Engineer: How does a binder grip a surface that mixes exposed hydrophobic side chains with arginines and lysines? The target is RNA pyrophosphohydrolase, and the binder is a 70-residue helical minibinder.

Target sequence: MARYEDLPYRTCVGVMLINREGLVFIGRRAGGIEHVDDTHVWQMPQGGVDPGEDTWKAAKRELYEETSVNSVEKLAEVPDWLIYDIPRTVAGRAWKGRYRGQRQKWFAARFTGADSEINVVHPGGGHKAEFTSWRWEPMHNLPELIVPFKRPVYERVVKEFSQLAAAV

Starting binder: MSEVEKELREEFREYVAKAVGKGLTEEQATKNFVGYALYWIDEPPDPEEYTEQEEKDVEEMRRLLKEFLQ

Here is the predicted structure of the unmutated complex.
């Protein structure tokens, strides 16, 4: 049996979608039980990478599935994989014990469409809604709005993309 | 006390002690530990369901994690 320390990470992507004013898209998730209070329920779009799928392609697919947005340009990516380790007891007993946690590749993208393109309630392709509402938010506020365990990753993403907060 | 309970309580105590040593409050550490654990339990990495034995362990873990928040 593989040791916890030797288990692979599940591969995921995330997208910081930035409008022309330099503000960032955030969606409000319907409360999952992982939200240990009701004030940290906002997040950026994210999801899993399919086998053999290019990570930027996965990022665009997840963005479309969650927000209906197609009008994007790639701006940048965080060069490192960002890691969430799950507790060892949980890792060994959930989902056949296959993963130590997840690793995420983060992209920044420019939103080039009109706000009317965004639809989180009935998202693109008839996919299940991940968000109940959305808004544009100043980038520096994001770490305080995310569920606490994701905060270190969000701090790195915000730091990495901070130069993109300017209006264009 | 089940093996699951013994292991989870020990890991939780160790996690909180380490996190507090790095400057977090106990409340912050607890929310972090519980939040990620519950996220993983309820966000399947692939389209699959738990086996019967997994479901028993997962339900016990959910109960314990909620207790830690109290």
């Amino acid at each position: 049996m593989a040791r916890y320390e030797d288990l692979p990470y599940r591969t995921c992507v995330g997208v910081m979608l930035i409008n022309r004013e330099g503000l960032v898209f955030i969606g409000r998730r319907a409360g999952g039980i992982e939200h240990v209070d009701d004030t940290h329920v906002w997040q950026m779009p994210q999801g899993g990478v399919d086998p053999g799928e290019d990570t930027w392609k996965a990022a665009k697919r997840e963005l479309y599935e969650e927000t209906s947005v197609n009008s994007v340009e790639k701006l940048a990516e965080v060069p490192d994989w960002l890691i969430y380790d799950i507790p060892r007891t949980v890792a060994g007993r959930a989902w056949k014990g296959r993963y130590r946690g997840q690793r995420q590749k983060w992209f920044a993208a420019r939103f080039t469409g009109a706000d009317s393109e965004i639809n989180v309630v009935h998202p693109g392709g008839g996919h299940k809604a991940e968000f109940t509402s959305w808004r544009w938010e100043p980038m520096h506020n994001l770490p305080e709005l995310i569920v606490p365990f994701k905060r270190p990753v969000y701090e790195r993403v915000v730091k990495e993309f901070s130069q993109l907060a300017a209006a264009v | 006390m089940s093996e699951v309970e013994k292991e989870l309580r020990e890991e939780f105590r160790e996690y909180v002690a380490k996190a507090v040593g790095k400057g977090l409050t106990e409340e912050q550490a607890t929310k972090n530990f519980v939040g990620y654990a519950l996220y993983w339990i309820d966000e399947p990495p692939d389209p699959e369901e738990y086996t019967e034995q997994e479901e028993k362990d997962v339900e016990e873990m959910r109960r314990l994690l909620k207790e830690f928040l109290q």

Analyst: It has to cover the nonpolar patches while leaving the charges a partner or access to water. All structures and binding outcomes here are computed predictions, not measurements.

Engineer: Does the binder's p.Leu69Glu variant bind more tightly than the start?

Analyst: No, predicted binding is essentially unchanged, so the start stays. Leu69, at the end of helix 3, only grazes target Val36, and glutamate finds no lasting partner. There seems little to lose here.

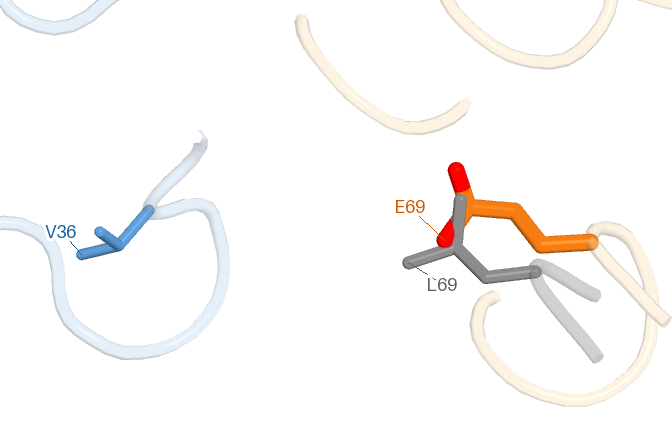
The p.Leu69Glu site and target Val36, with the old side chain gray, the new one orange and target residues blue. These views use one predicted model apiece and draw its polar contacts as dashes; the discussion ignores those that don't recur across predictions.

Engineer: If p.Asp42Met were the only difference, would binding remain the same?

Analyst: No, it is predicted to increase, making this the best design so far. Neither side chain at this helix 2 position holds a steady target contact, so direct contacts don't explain the gain. Elsewhere, binder Val34 gains target Val36, and binder Tyr36 moves its hydrogen bond from the backbone of target Tyr84 to that of Asp85.

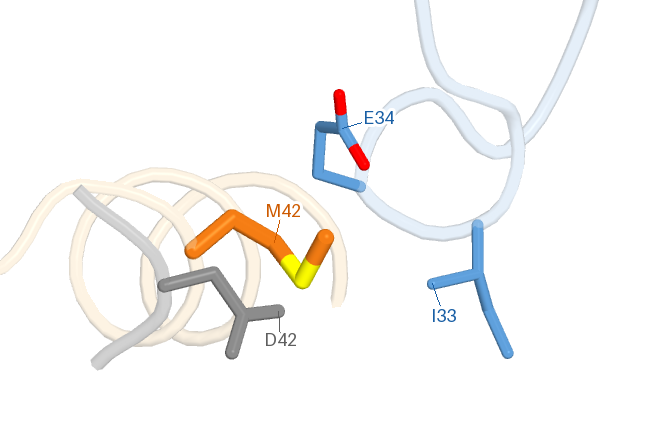
The p.Asp42Met site with target Ile33 and Glu34.

Engineer: Would swapping in the variant with p.Trp40Met and p.Asp46Glu improve our hit?

Analyst: No, it is probably a setback in the prediction. In helix 2, Met40 keeps most of tryptophan's partners, including target Ile86, Trp95 and Phe149, but loses Gln102. Loop residue 46 keeps its salt bridge to target Arg98. A flexible chain may fill the pocket less well than a ring, though neither mutation is isolated.

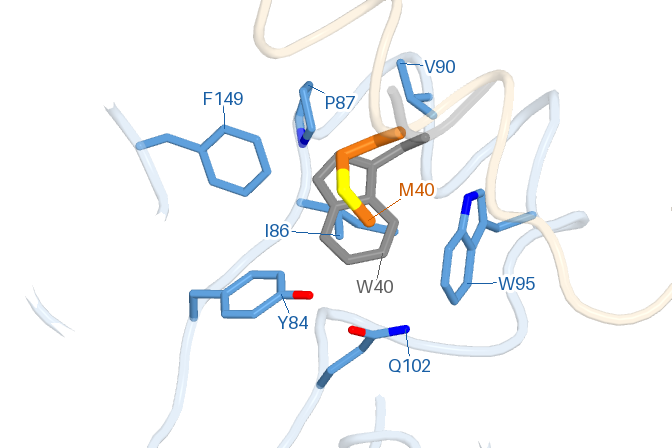
The p.Trp40Met site with target Ile86, Trp95, Gln102 and Phe149.

Engineer: Are p.Tyr39Leu and p.Asp57Pro likely to make the binder stickier?

Analyst: No, it is expected to be far less sticky. Binder Tyr39 lies against target Arg29, Phe149 and Lys150, hydrogen-bonding to the lysine, whereas leucine reaches only Val147 and Phe149. Binder Pro57 loses the salt bridge to target Arg93 and, lacking a backbone NH, may disturb helix 3. Either could be responsible.

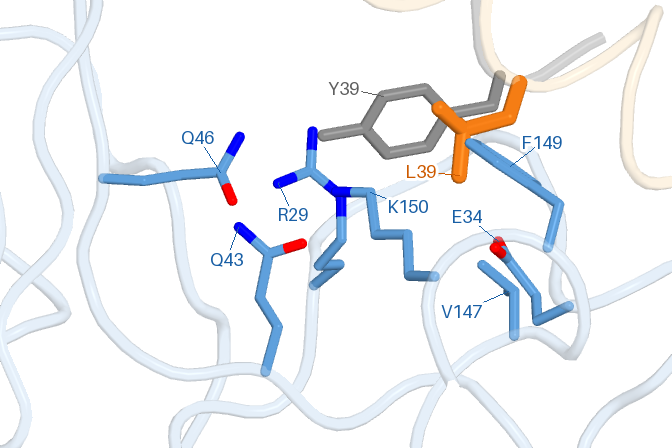
The p.Tyr39Leu site with target Arg29, Val147, Phe149 and Lys150.

Engineer: True or false: p.Glu7Asn with p.Glu11Asn would boost affinity.

Analyst: False; predicted affinity drops sharply, with no reliable binding arrangement. In helix 1, Glu7 pairs with target Arg93, while Glu11 hydrogen-bonds to the backbone of target Arg88 and Thr89. Shorter, neutral asparagines plausibly lack the reach and charge for this.

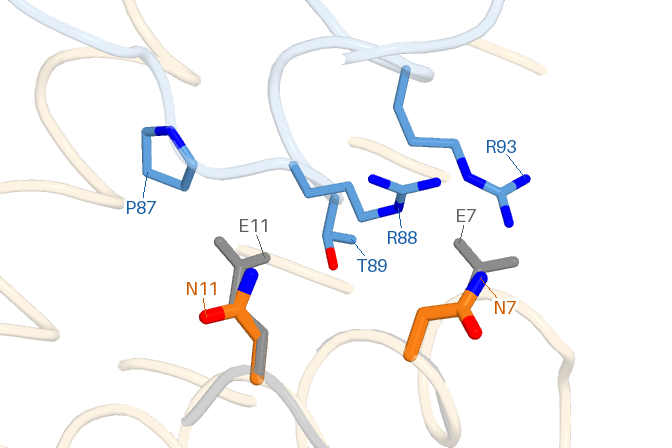
Mutations p.Glu7Asn and p.Glu11Asn, overlaid on the earlier pose, with target Arg88, Thr89 and Arg93.

Engineer: Does the variant combining p.Val34Tyr, p.Leu38Ile, p.Ile41Tyr and p.Pro45Phe bind more tightly?

Analyst: No, modelled binding is much weaker, and the binder's placement is uncertain. The original residues, in helix 2 and the following loop, touch target Val36, Ile33, Val90 and Trp95 respectively. Three new aromatic rings may crowd the interface, but no single mutation can be blamed.

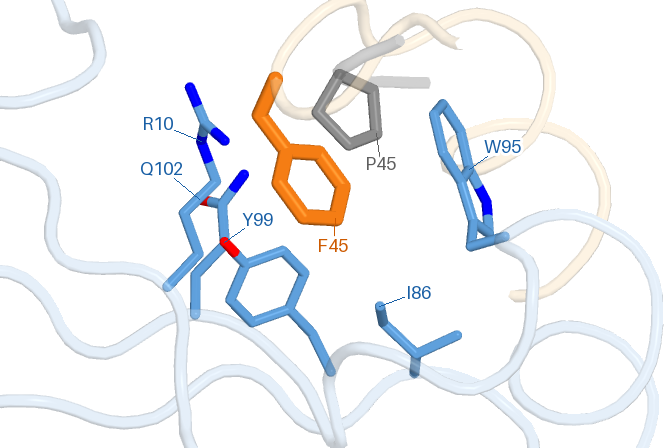
The p.Pro45Phe site with target Arg10, Trp95 and Tyr99.

Engineer: With p.Pro44Ala alone, would binding remain the same?

Analyst: No, it is predicted to decrease. This loop proline only brushes target Ala94 and Trp95. Alanine rests against that tryptophan, but binder Tyr39 loses target Arg29, among other shifts. Proline's rigidity may help organize the loop in this design.

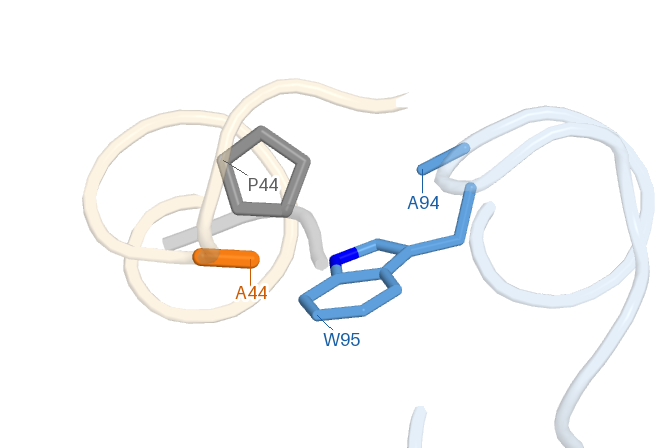
The p.Pro44Ala site with target Ala94 and Trp95.

Engineer: Would adopting p.Glu54Leu and p.Asp57Glu improve our hit?

Analyst: Yes, it is a predicted improvement, and both join Met42 in the best design so far. In helix 3, residue 54 gives up a salt bridge to target Lys96 and lies against both Arg93 and Lys96, perhaps using their hydrocarbon stems. Binder Glu57 preserves the salt bridge to target Arg93. Their contributions can't be separated.

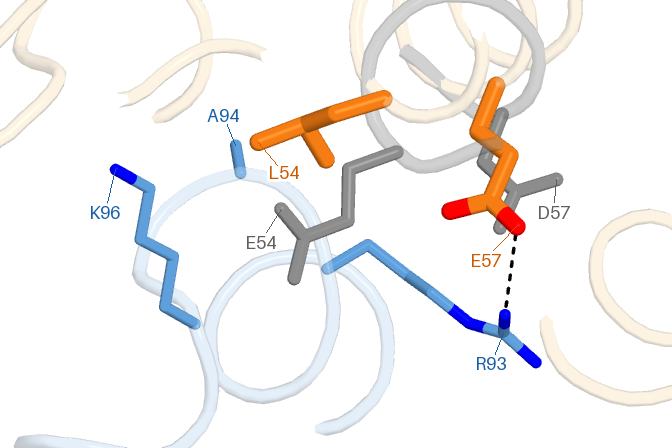
Mutations p.Glu54Leu and p.Asp57Glu with target Arg93, Ala94 and Lys96.

Engineer: Are p.Glu57Tyr and p.Met61Lys likely to make it stickier?

Analyst: No, it is computed to be far less sticky, with no dependable docking. Tyrosine cannot keep the salt bridge to target Arg93. Binder Met61 nestles against target Thr89, Val90 and Arg93, where lysine would bring a positive charge beside another. Both changes could hurt.

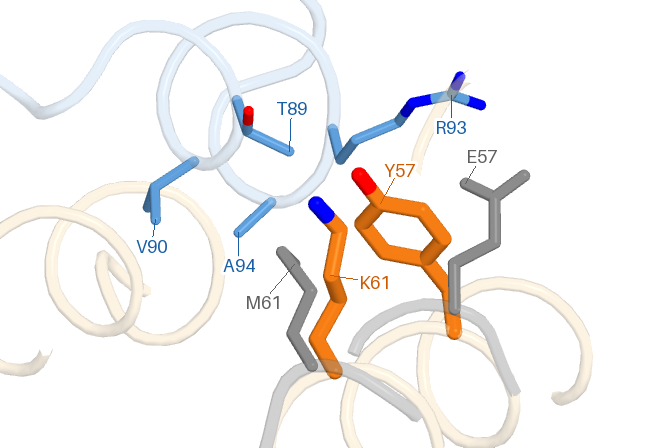
Mutations p.Glu57Tyr and p.Met61Lys, overlaid on the earlier pose, with target Thr89, Val90 and Arg93.

Engineer: True or false: p.Met42Asp would boost affinity.

Analyst: False; predicted affinity falls steeply, and the binder has no settled placement. Met42 touches target Glu34 in the best design so far, so aspartate might be repelled there. That is at most a partial explanation, since the start docks with Asp42.

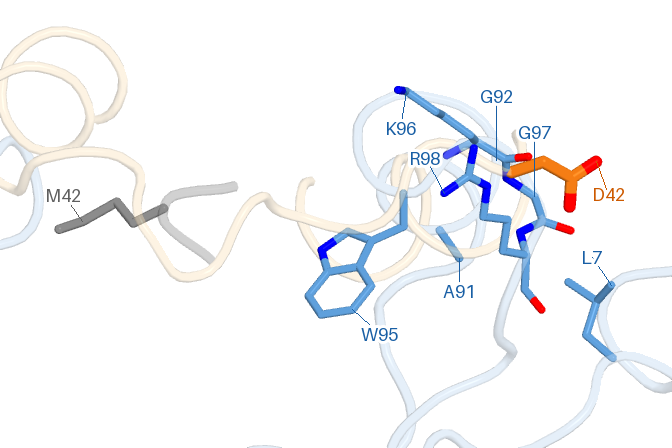
Mutation p.Met42Asp, overlaid on the earlier pose, with target Trp95, Lys96 and Arg98.

Engineer: Does the p.Glu43Leu variant bind more tightly?

Analyst: No, predicted binding is far weaker. Glu43, ending helix 2, forms a salt bridge with target Arg29, while leucine leans on target Trp95 instead. Binder Pro45 also loses that tryptophan. The new nonpolar contact apparently cannot replace what is lost.

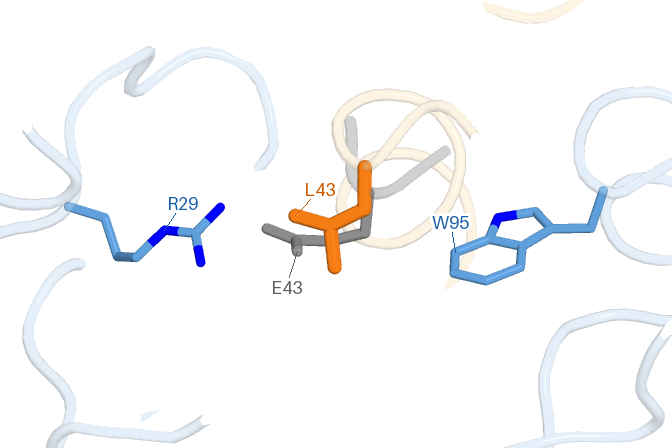
The p.Glu43Leu site with target Arg29 and Trp95.

Engineer: If p.Trp40Tyr were the only difference, would binding remain the same?

Analyst: Yes, it is predicted to stay about the same, so Trp40 remains. Tyrosine keeps target Ile86, Pro87, Trp95 and Phe149, loses Tyr84 and adds a hydrogen bond to Gln102. The pocket seems to accept either aromatic side chain.

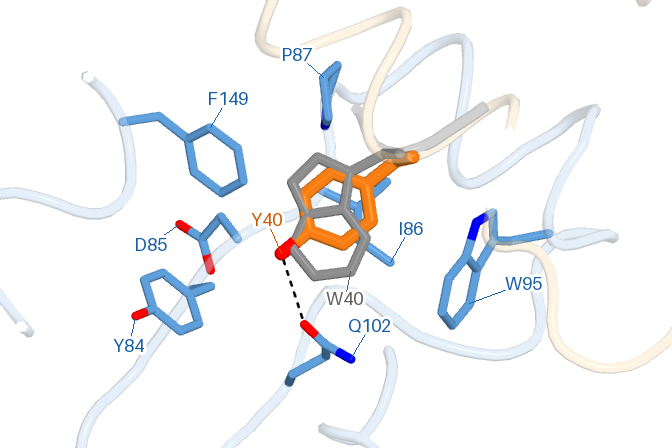
The p.Trp40Tyr site with target Tyr84, Ile86, Trp95 and Gln102.

Engineer: Would switching to p.Glu11Ile, p.Glu43Leu, p.Asp46Pro and p.Glu57Met together improve our hit?

Analyst: No, it is a large predicted setback, without a trustworthy complex. Binder Asp46 hardly meets the target, but the glutamates engage the target's Arg88 and Thr89 backbone, Arg29 and Arg93 respectively. Nonpolar replacements cannot make those polar bonds. Since p.Glu43Leu is very damaging alone, the others' share is unknown.

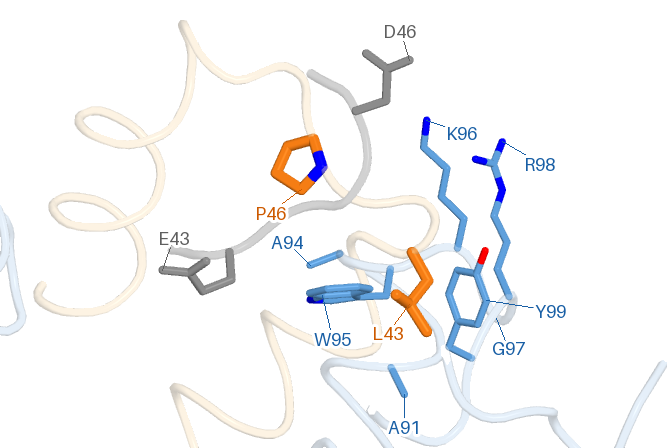
Mutations p.Glu43Leu and p.Asp46Pro, overlaid on the earlier pose, with target Trp95, Lys96 and Arg98.

Engineer: Is p.Thr30Ile likely to make the binder stickier?

Analyst: No, modelled binding is about level, and Thr30 stays. Neither residue at this helix 2 position steadily reaches the target, and the contacts gained elsewhere bring no evident benefit.

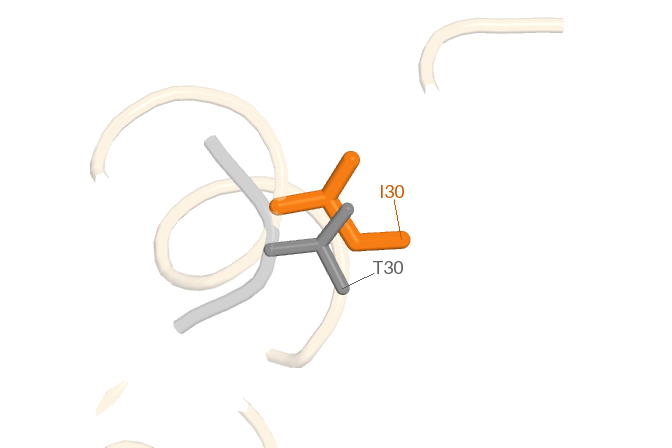
The p.Thr30Ile site, with no target residue near enough to draw.

Engineer: True or false: combining p.Gly35Leu, p.Met42Asp, p.Pro44Ala and p.Glu57Asp would boost affinity.

Analyst: True, predicted affinity goes up, and all four enter the best design so far. In helix 2, Gly35 scarcely reaches target Val147, whereas leucine fits against target Ile33, Val36, Asp37 and Pro148. Binder Asp42 now pairs with target Arg29 and hydrogen-bonds to the backbone of Gly32. Binder Ala44 meets target Ala94 and Trp95, and Asp57 keeps its bridge to target Arg93.

Both p.Met42Asp and p.Pro44Ala fare worse alone, so context matters. Leu35 may seat the helix so that Asp42 finds a partner, but no variant isolates it.

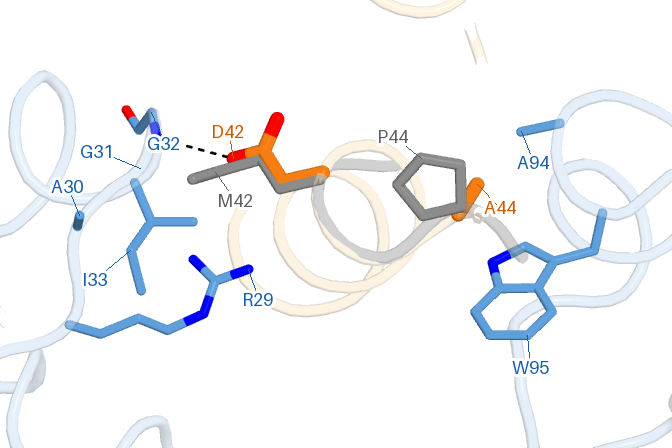
Mutations p.Met42Asp and p.Pro44Ala with target Arg29, Gly32, Ala94 and Trp95.

Engineer: Does the p.Glu3His variant bind more tightly?

Analyst: No, computed binding is essentially unchanged, so Glu3 stays. Both side chains, early in helix 1, merely skim target Arg93, probably too lightly to matter.

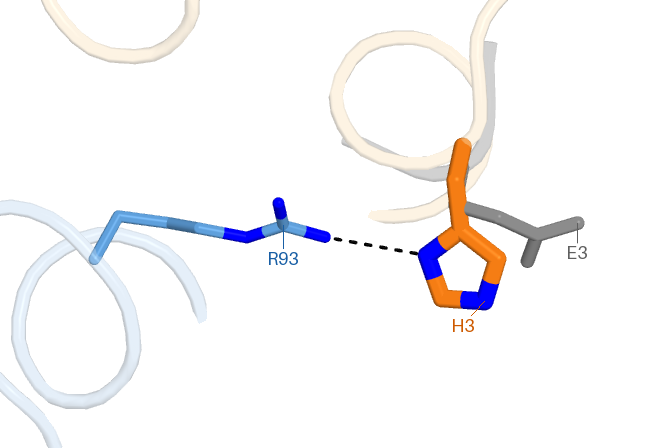
The p.Glu3His site with target Arg93.

Engineer: With p.Glu55Lys as the only difference, would binding remain the same?

Analyst: Yes, it is expected to stay about the same, and Glu55 is kept. Neither residue at this helix 3 position has a stable target contact, which may be why reversing the charge is tolerated.

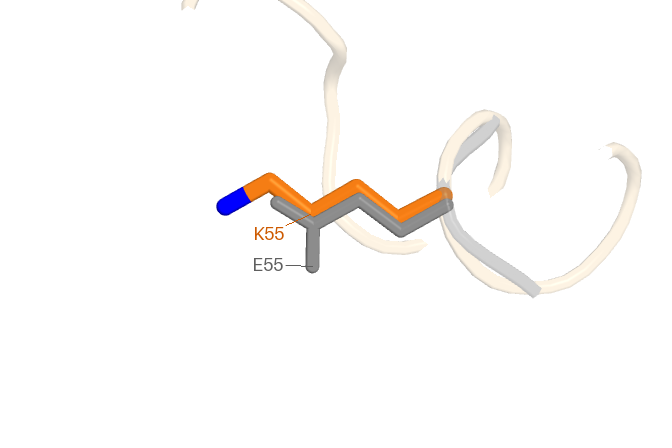
The p.Glu55Lys site, with no target residue near enough to draw.

Engineer: Which design is best overall?

Analyst: The one that differs from the start by p.Gly35Leu, p.Pro44Ala and p.Glu54Leu, with positions 42 and 57 back to aspartate. It is predicted to bind far better than the start, through a confidently modelled interface.

Final binder: MSEVEKELREEFREYVAKAVGKGLTEEQATKNFVLYALYWIDEAPDPEEYTEQLEKDVEEMRRLLKEFLQ

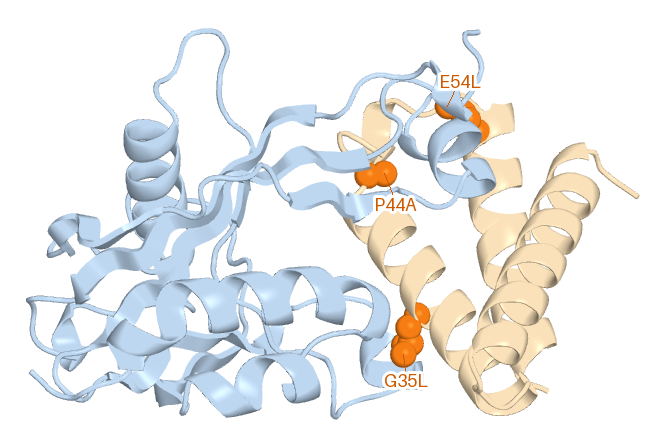
The final complex, with the target pale blue, the binder pale orange and side chains that differ from the start as orange spheres.

Engineer: So what does this target want from a binder?

Analyst: The predictions favor an aromatic center flanked by well-placed acids. Binder Tyr36, Tyr39 and a tryptophan or tyrosine at 40 gather around target Phe149. Binder Glu43 pairs with target Arg29, the clearest single requirement. Acids at binder positions 7 and 57 face target Arg93, and binder Glu11 holds the target backbone at Arg88 and Thr89, though the support for these comes from combined mutations. The favored design also supplies nonpolar side chains: Leu35 against target Ile33 and Val36, Leu54 along target Arg93 and Lys96, and Met61 by target Val90.

The predictions disfavor stripping those acids, and also the combinations that put proline in helix 3, lysine at 61 or several new rings along helix 2 and its loop. Binder positions 42 and 44 need judging alongside their neighbors, while the mutations at 3, 30, 55 and 69 make little difference.